# Recognition of a DUF3244 domain-containing protein by a minibinder

The surface covered by the binder lay mainly along β-strands of the target, a DUF3244 domain-containing protein. It combined acidic side chains, small hydroxyl-bearing residues, accessible backbone groups and nonpolar patches, with a helical segment nearby. The binder, 81 residues long, met it with four strands.

Target sequence: MKKLLTIFLMIMAVAIQSFADETKTSPSTEKVGLDYKNSNQSVPTHRAPARIDLNVYYDAEAQIITVTYSGKADGDVYLYLNETLVDYDTEINTSFSLPSPTGLYRIEIITDNWTASGYLEL

Starting binder sequence: NEEVEEEEILIILFRLTFKVPEGTYIINFKIKIKVEVNKDGTIRIKITFKIAVYLIDENGDVYLLFIIRFTFEFEFDLDDQ

Predicted complex (target, then binder):
């Protein structure tokens, strides 16, 4: 049983690599703008802005919000609908299925060193 | 882990909707399968299950009732088979 399940999941994982290359052409995807706030101002050394490769996308057809992040920070992601919490994850790279096609969504990504937030009005 | 050579992710989303007198229940089911190929030839598979349950009342207001999440990890060596 476990070996068969493992093999099946491996085959699906390989198929995803090929499938992902073909599916990045969705024209209905909207990028959500993000505002950043750094949480630490106490160190007097070089205060260069941290490079944050963080993007949030909304796929209207699928009703999915996707967060992509290539950095090393750990953080939590919260999704609000009309300021009511409706989803969350403990991994920054995540996707949310939206429970409603209308309303004001706010996504918030919180790490030890920075916070990012964005709005999506549907 | 920095020992990962290659990484692939599968996400499966599934939604159930059913109507009752007090409103509409929605169940969002998410399966995330992450496959890591390590430099030493081992494969690590992480499977995360997430279930979010909502009630939408007759006014259209959405209430998150609960979220359940659990994760399974296992690892195997390609050279064993």
């Amino acid at each position: 049983m476990k070996k068969l399940l493992t093999i099946f999941l491996m085959i699906m994982a390989v198929a995803i690599q090929s499938f992902a290359d073909e599916t990045k052409t969705s024209p209905s995807t909207e990028k959500v703008g993000l505002d950043y706030k750094n949480s630490n101002q106490s160190v007097p050394t070089h205060r260069a802005p941290a490079r944050i490769d963080l993007n949030v996308y909304y796929d209207a057809e699928a009703q999915i919000i996707t967060v992509t992040y290539s950095g090393k920070a750990d953080g939590d992601v919260y999704l609000y609908l009309n300021e009511t919490l409706v989803d969350y994850d403990t991994e920054i790279n995540t996707s949310f299925s939206l429970p409603s096609p209308t309303g004001l969504y706010r996504i918030e990504i919180i790490t030890d060193n920075w916070t990012a937030s964005g709005y999506l009005e549907l | 882990n920095e020992e990962v050579e290659e990484e692939e992710i599968l996400i499966i989303l599934f939604r159930l909707t059913f109507k009752v007198p007090e409103g509409t229940y929605i169940i969002n089911f998410k399966i995330k399968i992450k496959v890591e190929v390590n430099k030493d030839g081992t494969i690590r598979i992480k499977i995360t299950f997430k279930i979010a349950v909502y009630l939408i009342d007759e006014n259209g207001d959405v209430y998150l009732l609960f979220i359940i999440r659990f994760t399974f990890e296992f690892e195997f060596d390609l050279d064993d088979q």

All structures and effects on binding were computed rather than measured. Each mutant was made from, and compared with, the best design so far, called the reference.

## 1. Positions 4 and 8

With isoleucine in place of Val4 and leucine in place of Glu8, predicted binding was essentially unchanged. Neither loop position 4 nor position 8, on the binder's first strand, engaged the target steadily before or after. The binder moved and its Leu10 left target Ile16. The starting design remained the reference.

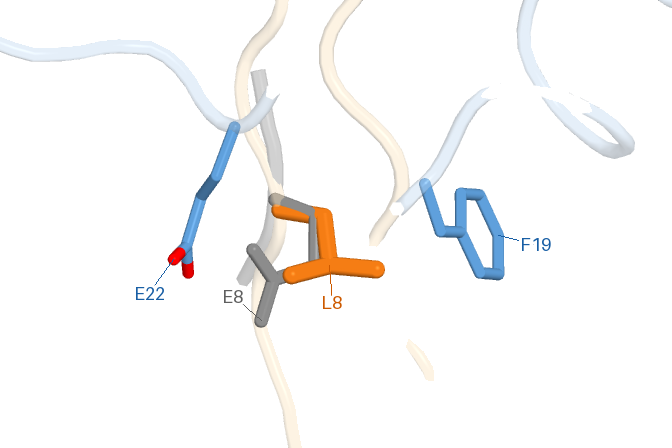
Leucine (orange) in place of Glu8 (gray), with target Phe19 and Glu22 (blue) and the old binder overlaid on the new pose. Each close-up shows one of several predicted models, with close polar atoms joined by dashes; the discussion ignores those that don't recur across predictions.

## 2. Position 32

Arginine in place of Lys32 was predicted to improve binding. On the second strand, lysine had formed a salt bridge with target Glu91 and a hydrogen bond to the Asn93 backbone. Arginine kept that hydrogen bond, rested against Glu91, and added a salt bridge to target Asp89 and a hydrogen bond to Thr94, while binder Lys34 paired with Glu91. The broad guanidinium group probably reached more of this polar patch than an amine could. This mutant became the reference.

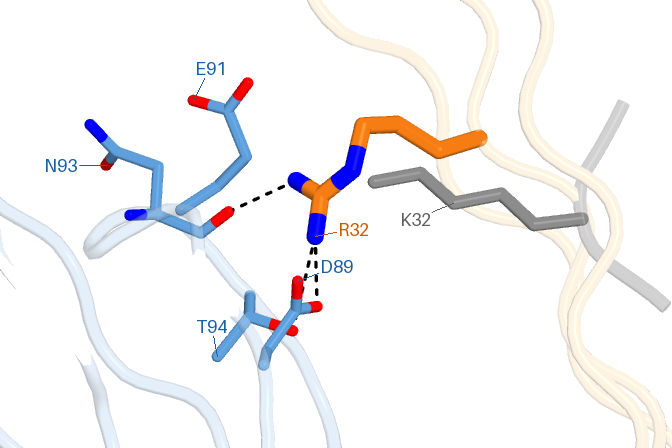
Arginine in place of Lys32, with target Asp89, Glu91, Asn93 and Thr94.

## 3. Positions 13 and 14

Predicted affinity rose with histidine in place of Leu13 and lysine in place of Phe14, both on the first strand. Histidine preserved leucine's contacts with target Ile64 and Ser95, reached Phe96 and hydrogen-bonded to Ser95. Lysine formed a salt bridge with target Asp21, where phenylalanine had lacked a regular partner.

As the binder resettled, its Arg15 gained a hydrogen bond to target Ser97, while its Arg32 lost the Asp89 bridge, Glu91 packing and Asn93 bond. The new polar contacts may have outweighed these losses, although neither substitution could be credited alone. Both were carried forward.

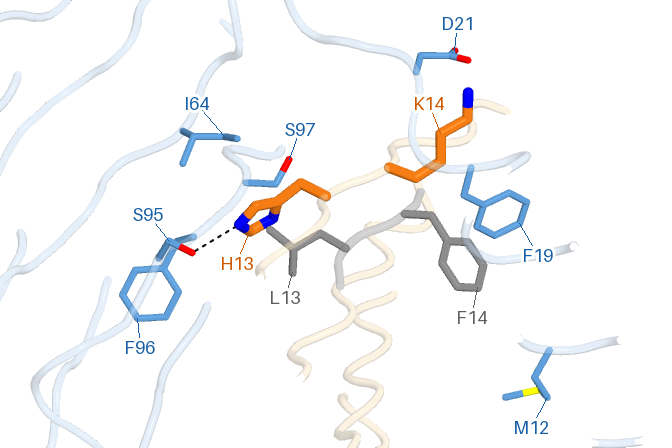
Histidine in place of Leu13 and lysine in place of Phe14, with target Asp21, Ile64, Ser95 and Phe96.

## 4. Position 13

The modelled interface deteriorated with phenylalanine in place of His13. The new ring still lay against target Ile64 and Ser95 and exchanged Phe96 for Ser97, but could not hydrogen-bond to Ser95. An aromatic ring without polar atoms seemed insufficient here, and histidine was retained.

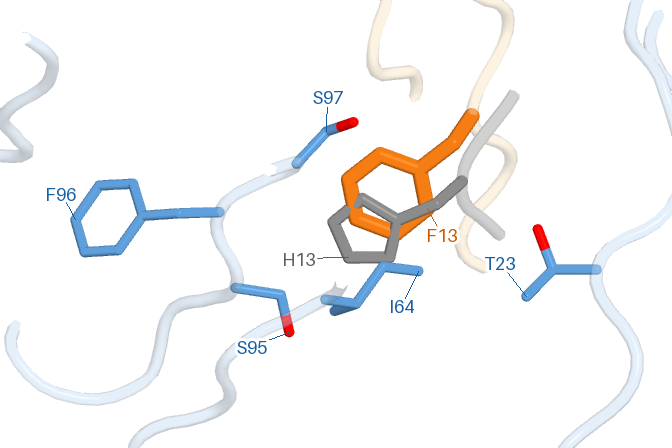
Phenylalanine in place of His13, with target Ile64, Ser95, Phe96 and Ser97.

## 5. Positions 54 and 64

Arginine in place of Tyr54 and methionine in place of Leu64 were predicted to impair binding severely. Tyr54, on the binder's third strand, had covered target Val86 and Pro99 and hydrogen-bonded to Asp87 and the Val86 backbone. Leu64, on its fourth, had also touched Val86. The mutant could not be placed reliably, so its contacts were unknown. A charge may have suited this nonpolar patch poorly, but methionine could also have contributed. Neither was kept.

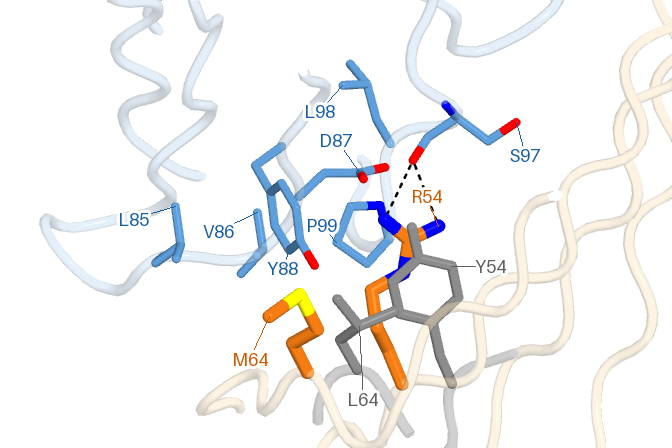
Arginine in place of Tyr54 and methionine in place of Leu64, with target Val86, Asp87 and Pro99.

## 6. Position 15

Predicted affinity fell with histidine in place of Arg15. From the first strand, arginine had lain against target Gln63 and hydrogen-bonded to Ser97 and the Leu98 backbone. Histidine, probably too short to span these groups, made no lasting contact, and the binder moved. Arginine stayed.

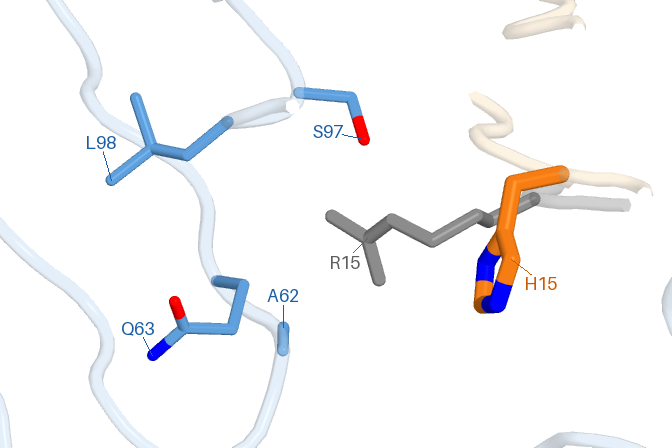
Histidine in place of Arg15, with target Gln63, Ser97 and Leu98.

## 7. Positions 8 and 52

Leucine in place of Glu8 and valine in place of Ala52 left predicted binding about the same. Position 8 remained unengaged, and the third-strand valine only grazed target Val86 and Asp87. Binder Arg32 regained its bond to the target's Asn93 backbone, while binder Tyr54 and Ile67 lost contacts with Asp87. The reference stood.

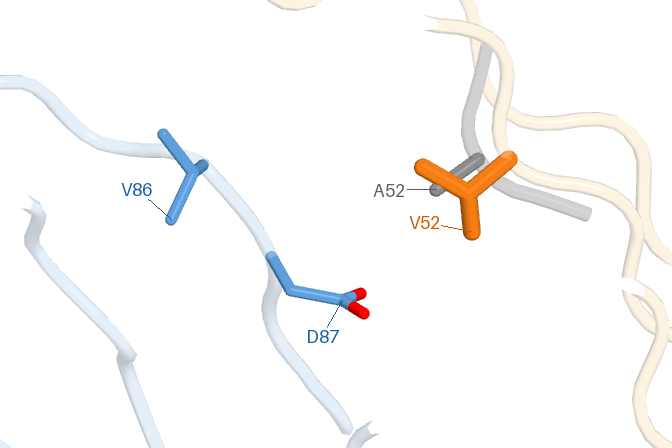
Valine in place of Ala52, with target Val86 and Asp87 and the old binder overlaid on the new pose.

## 8. Positions 70 and 81

Predicted affinity held steady with isoleucine in place of Phe70 and asparagine in place of Gln81. These sites, on the binder's fourth strand and at its terminus, had no persistent target partner in either form. Neither substitution was adopted.

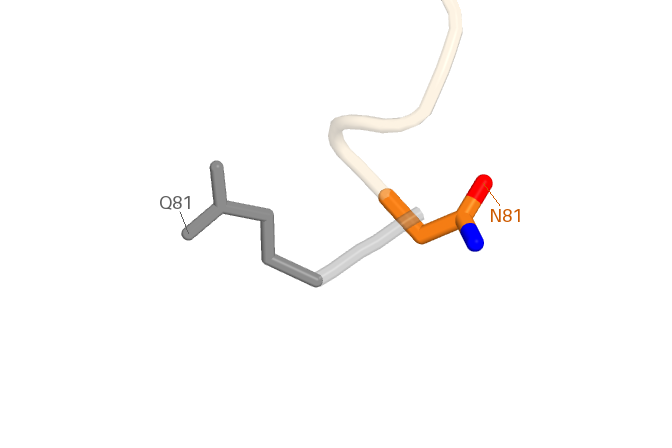
Asparagine in place of Gln81, with the old binder overlaid on the new pose and no target residue near enough to draw.

## 9. Positions 13 and 15

With threonine in place of His13 and leucine in place of Arg15, predicted binding was greatly reduced. Both new side chains contacted only target Ser97, threonine with a hydrogen bond, giving up Gln63, Ile64, Ser95, Phe96 and Leu98. In the altered pose, binder Asn28 also lost Ser97, and Tyr54 its bond to target Asp87. New salt bridges from binder Arg32 and Lys34 apparently could not compensate for the shorter reach of the first strand's side chains. The mutant was discarded.

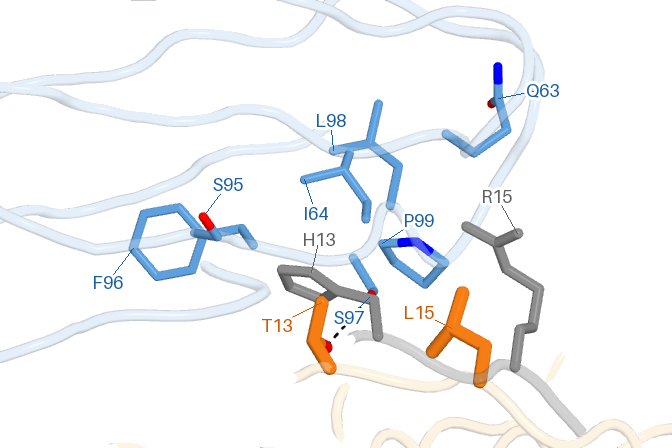
Threonine in place of His13 and leucine in place of Arg15, with target Gln63, Ile64 and Ser95 through Pro99.

## 10. Positions 31 and 67

Arginine in place of Ile31 and leucine in place of Ile67 lowered predicted affinity and were not kept. Second-strand position 31 engaged the target in neither form, and fourth-strand leucine touched target Asp87 and Tyr88 as isoleucine had. Binder Ile26 lost target Pro99, while binder Lys50 gained a bridge to Asp89. These contacts did not clearly explain the decline.

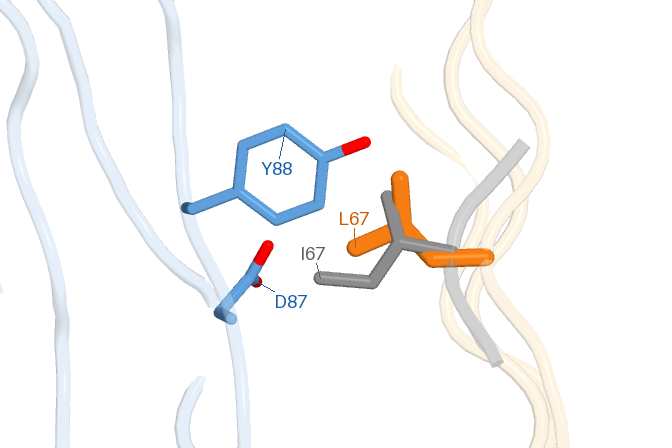
Leucine in place of Ile67, with target Asp87 and Tyr88 and the old binder overlaid on the new pose.

## 11. Position 17

Isoleucine in place of Thr17 made no appreciable difference to predicted binding. Neither the polar nor the nonpolar side chain held on to the target from this first-strand site, and threonine remained.

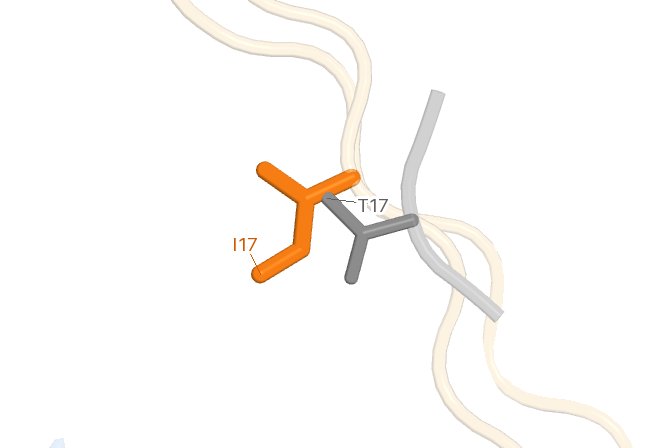
Isoleucine in place of Thr17, with no target residue near enough to draw.

## 12. Positions 2 and 75

The modelled interface fared about equally with asparagine in place of Glu2 and aspartate in place of Glu75. Both binder sites, in a loop and the fourth strand respectively, lacked stable target contacts throughout. The reference was retained.

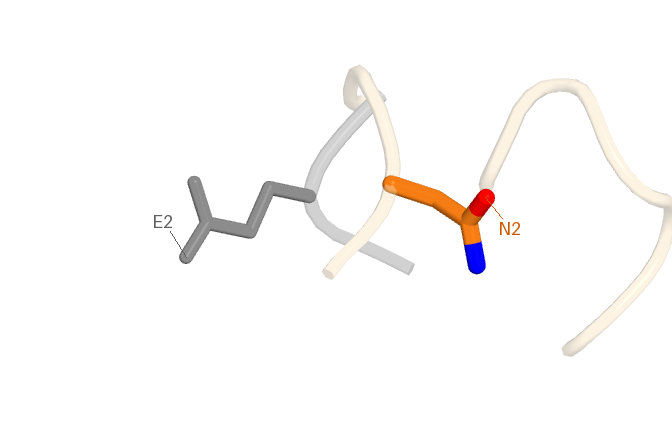
Asparagine in place of Glu2, with the old binder overlaid on the new pose and no target residue in range.

## 13. Positions 33 and 74

With histidine in place of Ile33 and leucine in place of Phe74, predicted affinity scarcely changed. Neither site, on the second and fourth strands, made sustained contact before or after. The binder shifted, its Arg32 recovering Glu91 packing and the Asn93 backbone bond on the target, and its Ile67 losing target Asp87. The pair was not carried forward.

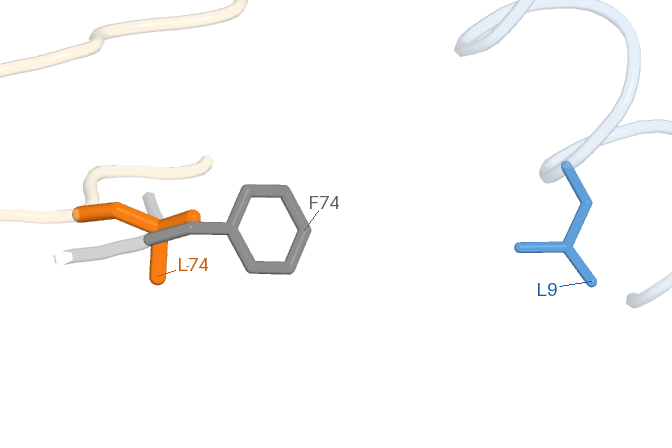
Leucine in place of Phe74, with target Leu9.

## 14. Position 15

Tyrosine in place of Arg15 was predicted to impair binding. The contacts with target Gln63, Ser97 and Leu98 disappeared. As the binder moved, its His13 reached Ser97, but its Asn28 and Ile26 lost packing against target Ser97 and Pro99, respectively. Like histidine, tyrosine apparently could not replace a long, flexible hydrogen-bond donor, and arginine stayed.

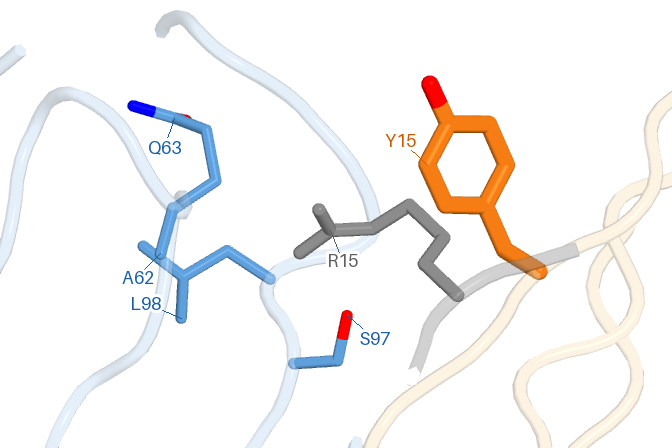
Tyrosine in place of Arg15, with target Gln63, Ser97 and Leu98.

## 15. Positions 50 and 54

Predicted binding was roughly unchanged with threonine in place of Lys50 and methionine in place of Tyr54. On the third strand, threonine lost lysine's links to target Asp87 and the Tyr88 backbone, and methionine kept only Pro99. The repositioned binder lost further contacts, but its Ile9, Ile11 and Ile12 met target Asn93, Thr94 and Phe19, respectively, perhaps in compensation. Neither original residue therefore appeared indispensable, although both stayed in the reference.

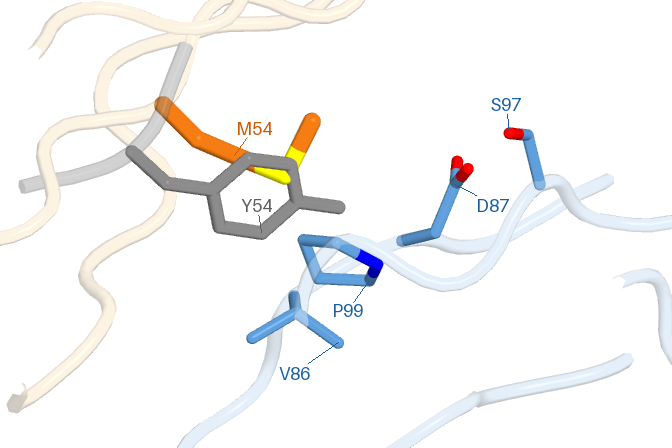
Methionine in place of Tyr54, with target Val86, Asp87, Ser97 and Pro99.

## 16. Positions 15 and 74

Isoleucine in place of Arg15, together with tyrosine in place of Phe74, reduced predicted binding. Isoleucine touched target Ser97 but could not supply arginine's hydrogen bonds, and position 74 remained unengaged. The binder moved, its His13 bonding to Ser97 while its Ile26 and Tyr54 lost target Pro99 and Asp87, respectively. Given the single substitutions at position 15, losing arginine was the likelier cause. The reference stood.

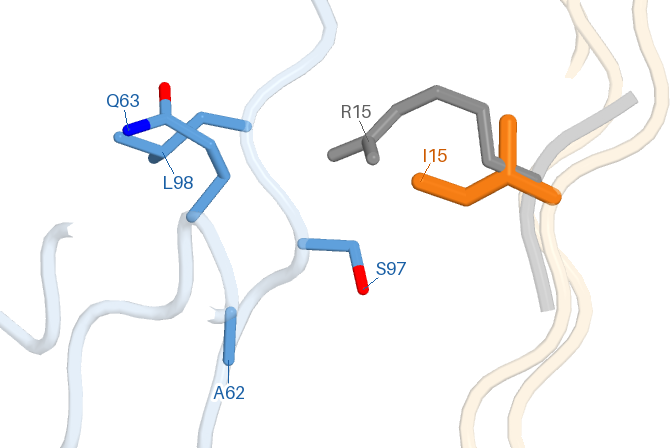
Isoleucine in place of Arg15, with target Gln63, Ser97 and Leu98.

## 17. Positions 12 and 69

The modelled interface improved with arginine in place of Ile12 and glutamate in place of Arg69. The first-strand arginine merely brushed target Glu22, where isoleucine had had no regular partner. The fourth-strand glutamate replaced a salt bridge to target Asp89 with a normally unfavorable approach of like charges.

These local contacts did not explain the gain. It may have come from the binder's repositioning, which brought its Ile11 against target Thr94 and let its Arg32 bond to Asp89 and Thr94. Both substitutions were kept, their separate effects unresolved.

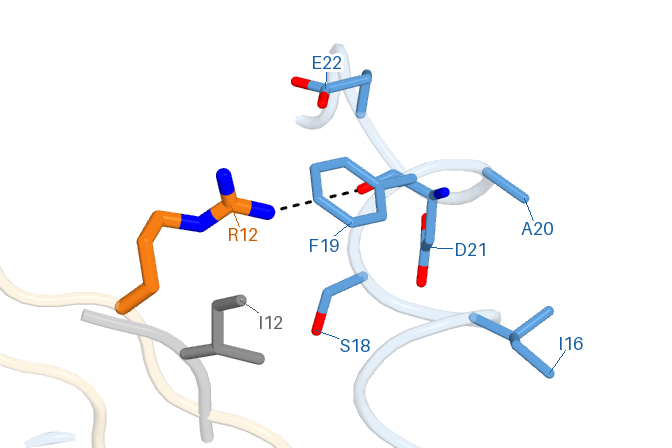
Arginine in place of Ile12, with target Ile16 and Ser18 through Glu22.

## What the predictions favored

Mutant 17 was the best design overall, with predicted binding far better than at the start. It carried arginine in place of Ile12 and of Lys32, histidine in place of Leu13, lysine in place of Phe14 and glutamate in place of Arg69.

Final binder sequence: NEEVEEEEILIRHKRLTFKVPEGTYIINFKIRIKVEVNKDGTIRIKITFKIAVYLIDENGDVYLLFIIEFTFEFEFDLDDQ

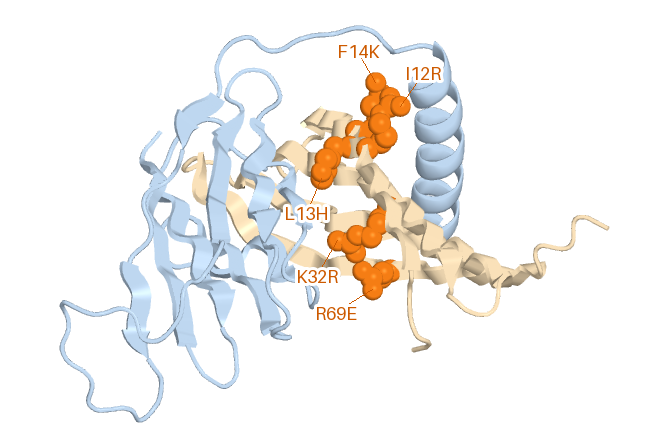
The final complex, with the target pale blue, the binder pale orange and side chains differing from the start as orange spheres.

In the confidently modelled final complex, polar side chains carried much of the interface. The predictions most clearly favored histidine at binder position 13, packing around and bonding to target Ser95; arginine at 15, reaching target Ser97 and the Gln63 and Leu98 backbones; and arginine at 32, engaging target Asp89 and Thr94. Binder Lys30, Lys34 and Lys50 complemented the target's acidic Asp89, Glu91 and Asp87, and binder Asn28 bonded to Ser97, though none was tested alone. Binder Ile26, Tyr54, Val62, Leu64 and Ile67 supplied nonpolar cover for target Leu81, Val86, Tyr88 and Pro99.

Binder Arg12, Lys14 and Glu69 were supported only within paired substitutions, and Lys14 finally lay against target Val14 instead of bridging to Asp21. Substitutions confined to unengaged positions brought no gain. The predictions argued against phenylalanine at 13, rings or branched nonpolar side chains at 15, and arginine at 31 with leucine at 67. They most strongly disfavored threonine at 13 with leucine at 15, and arginine at 54 with methionine at 64.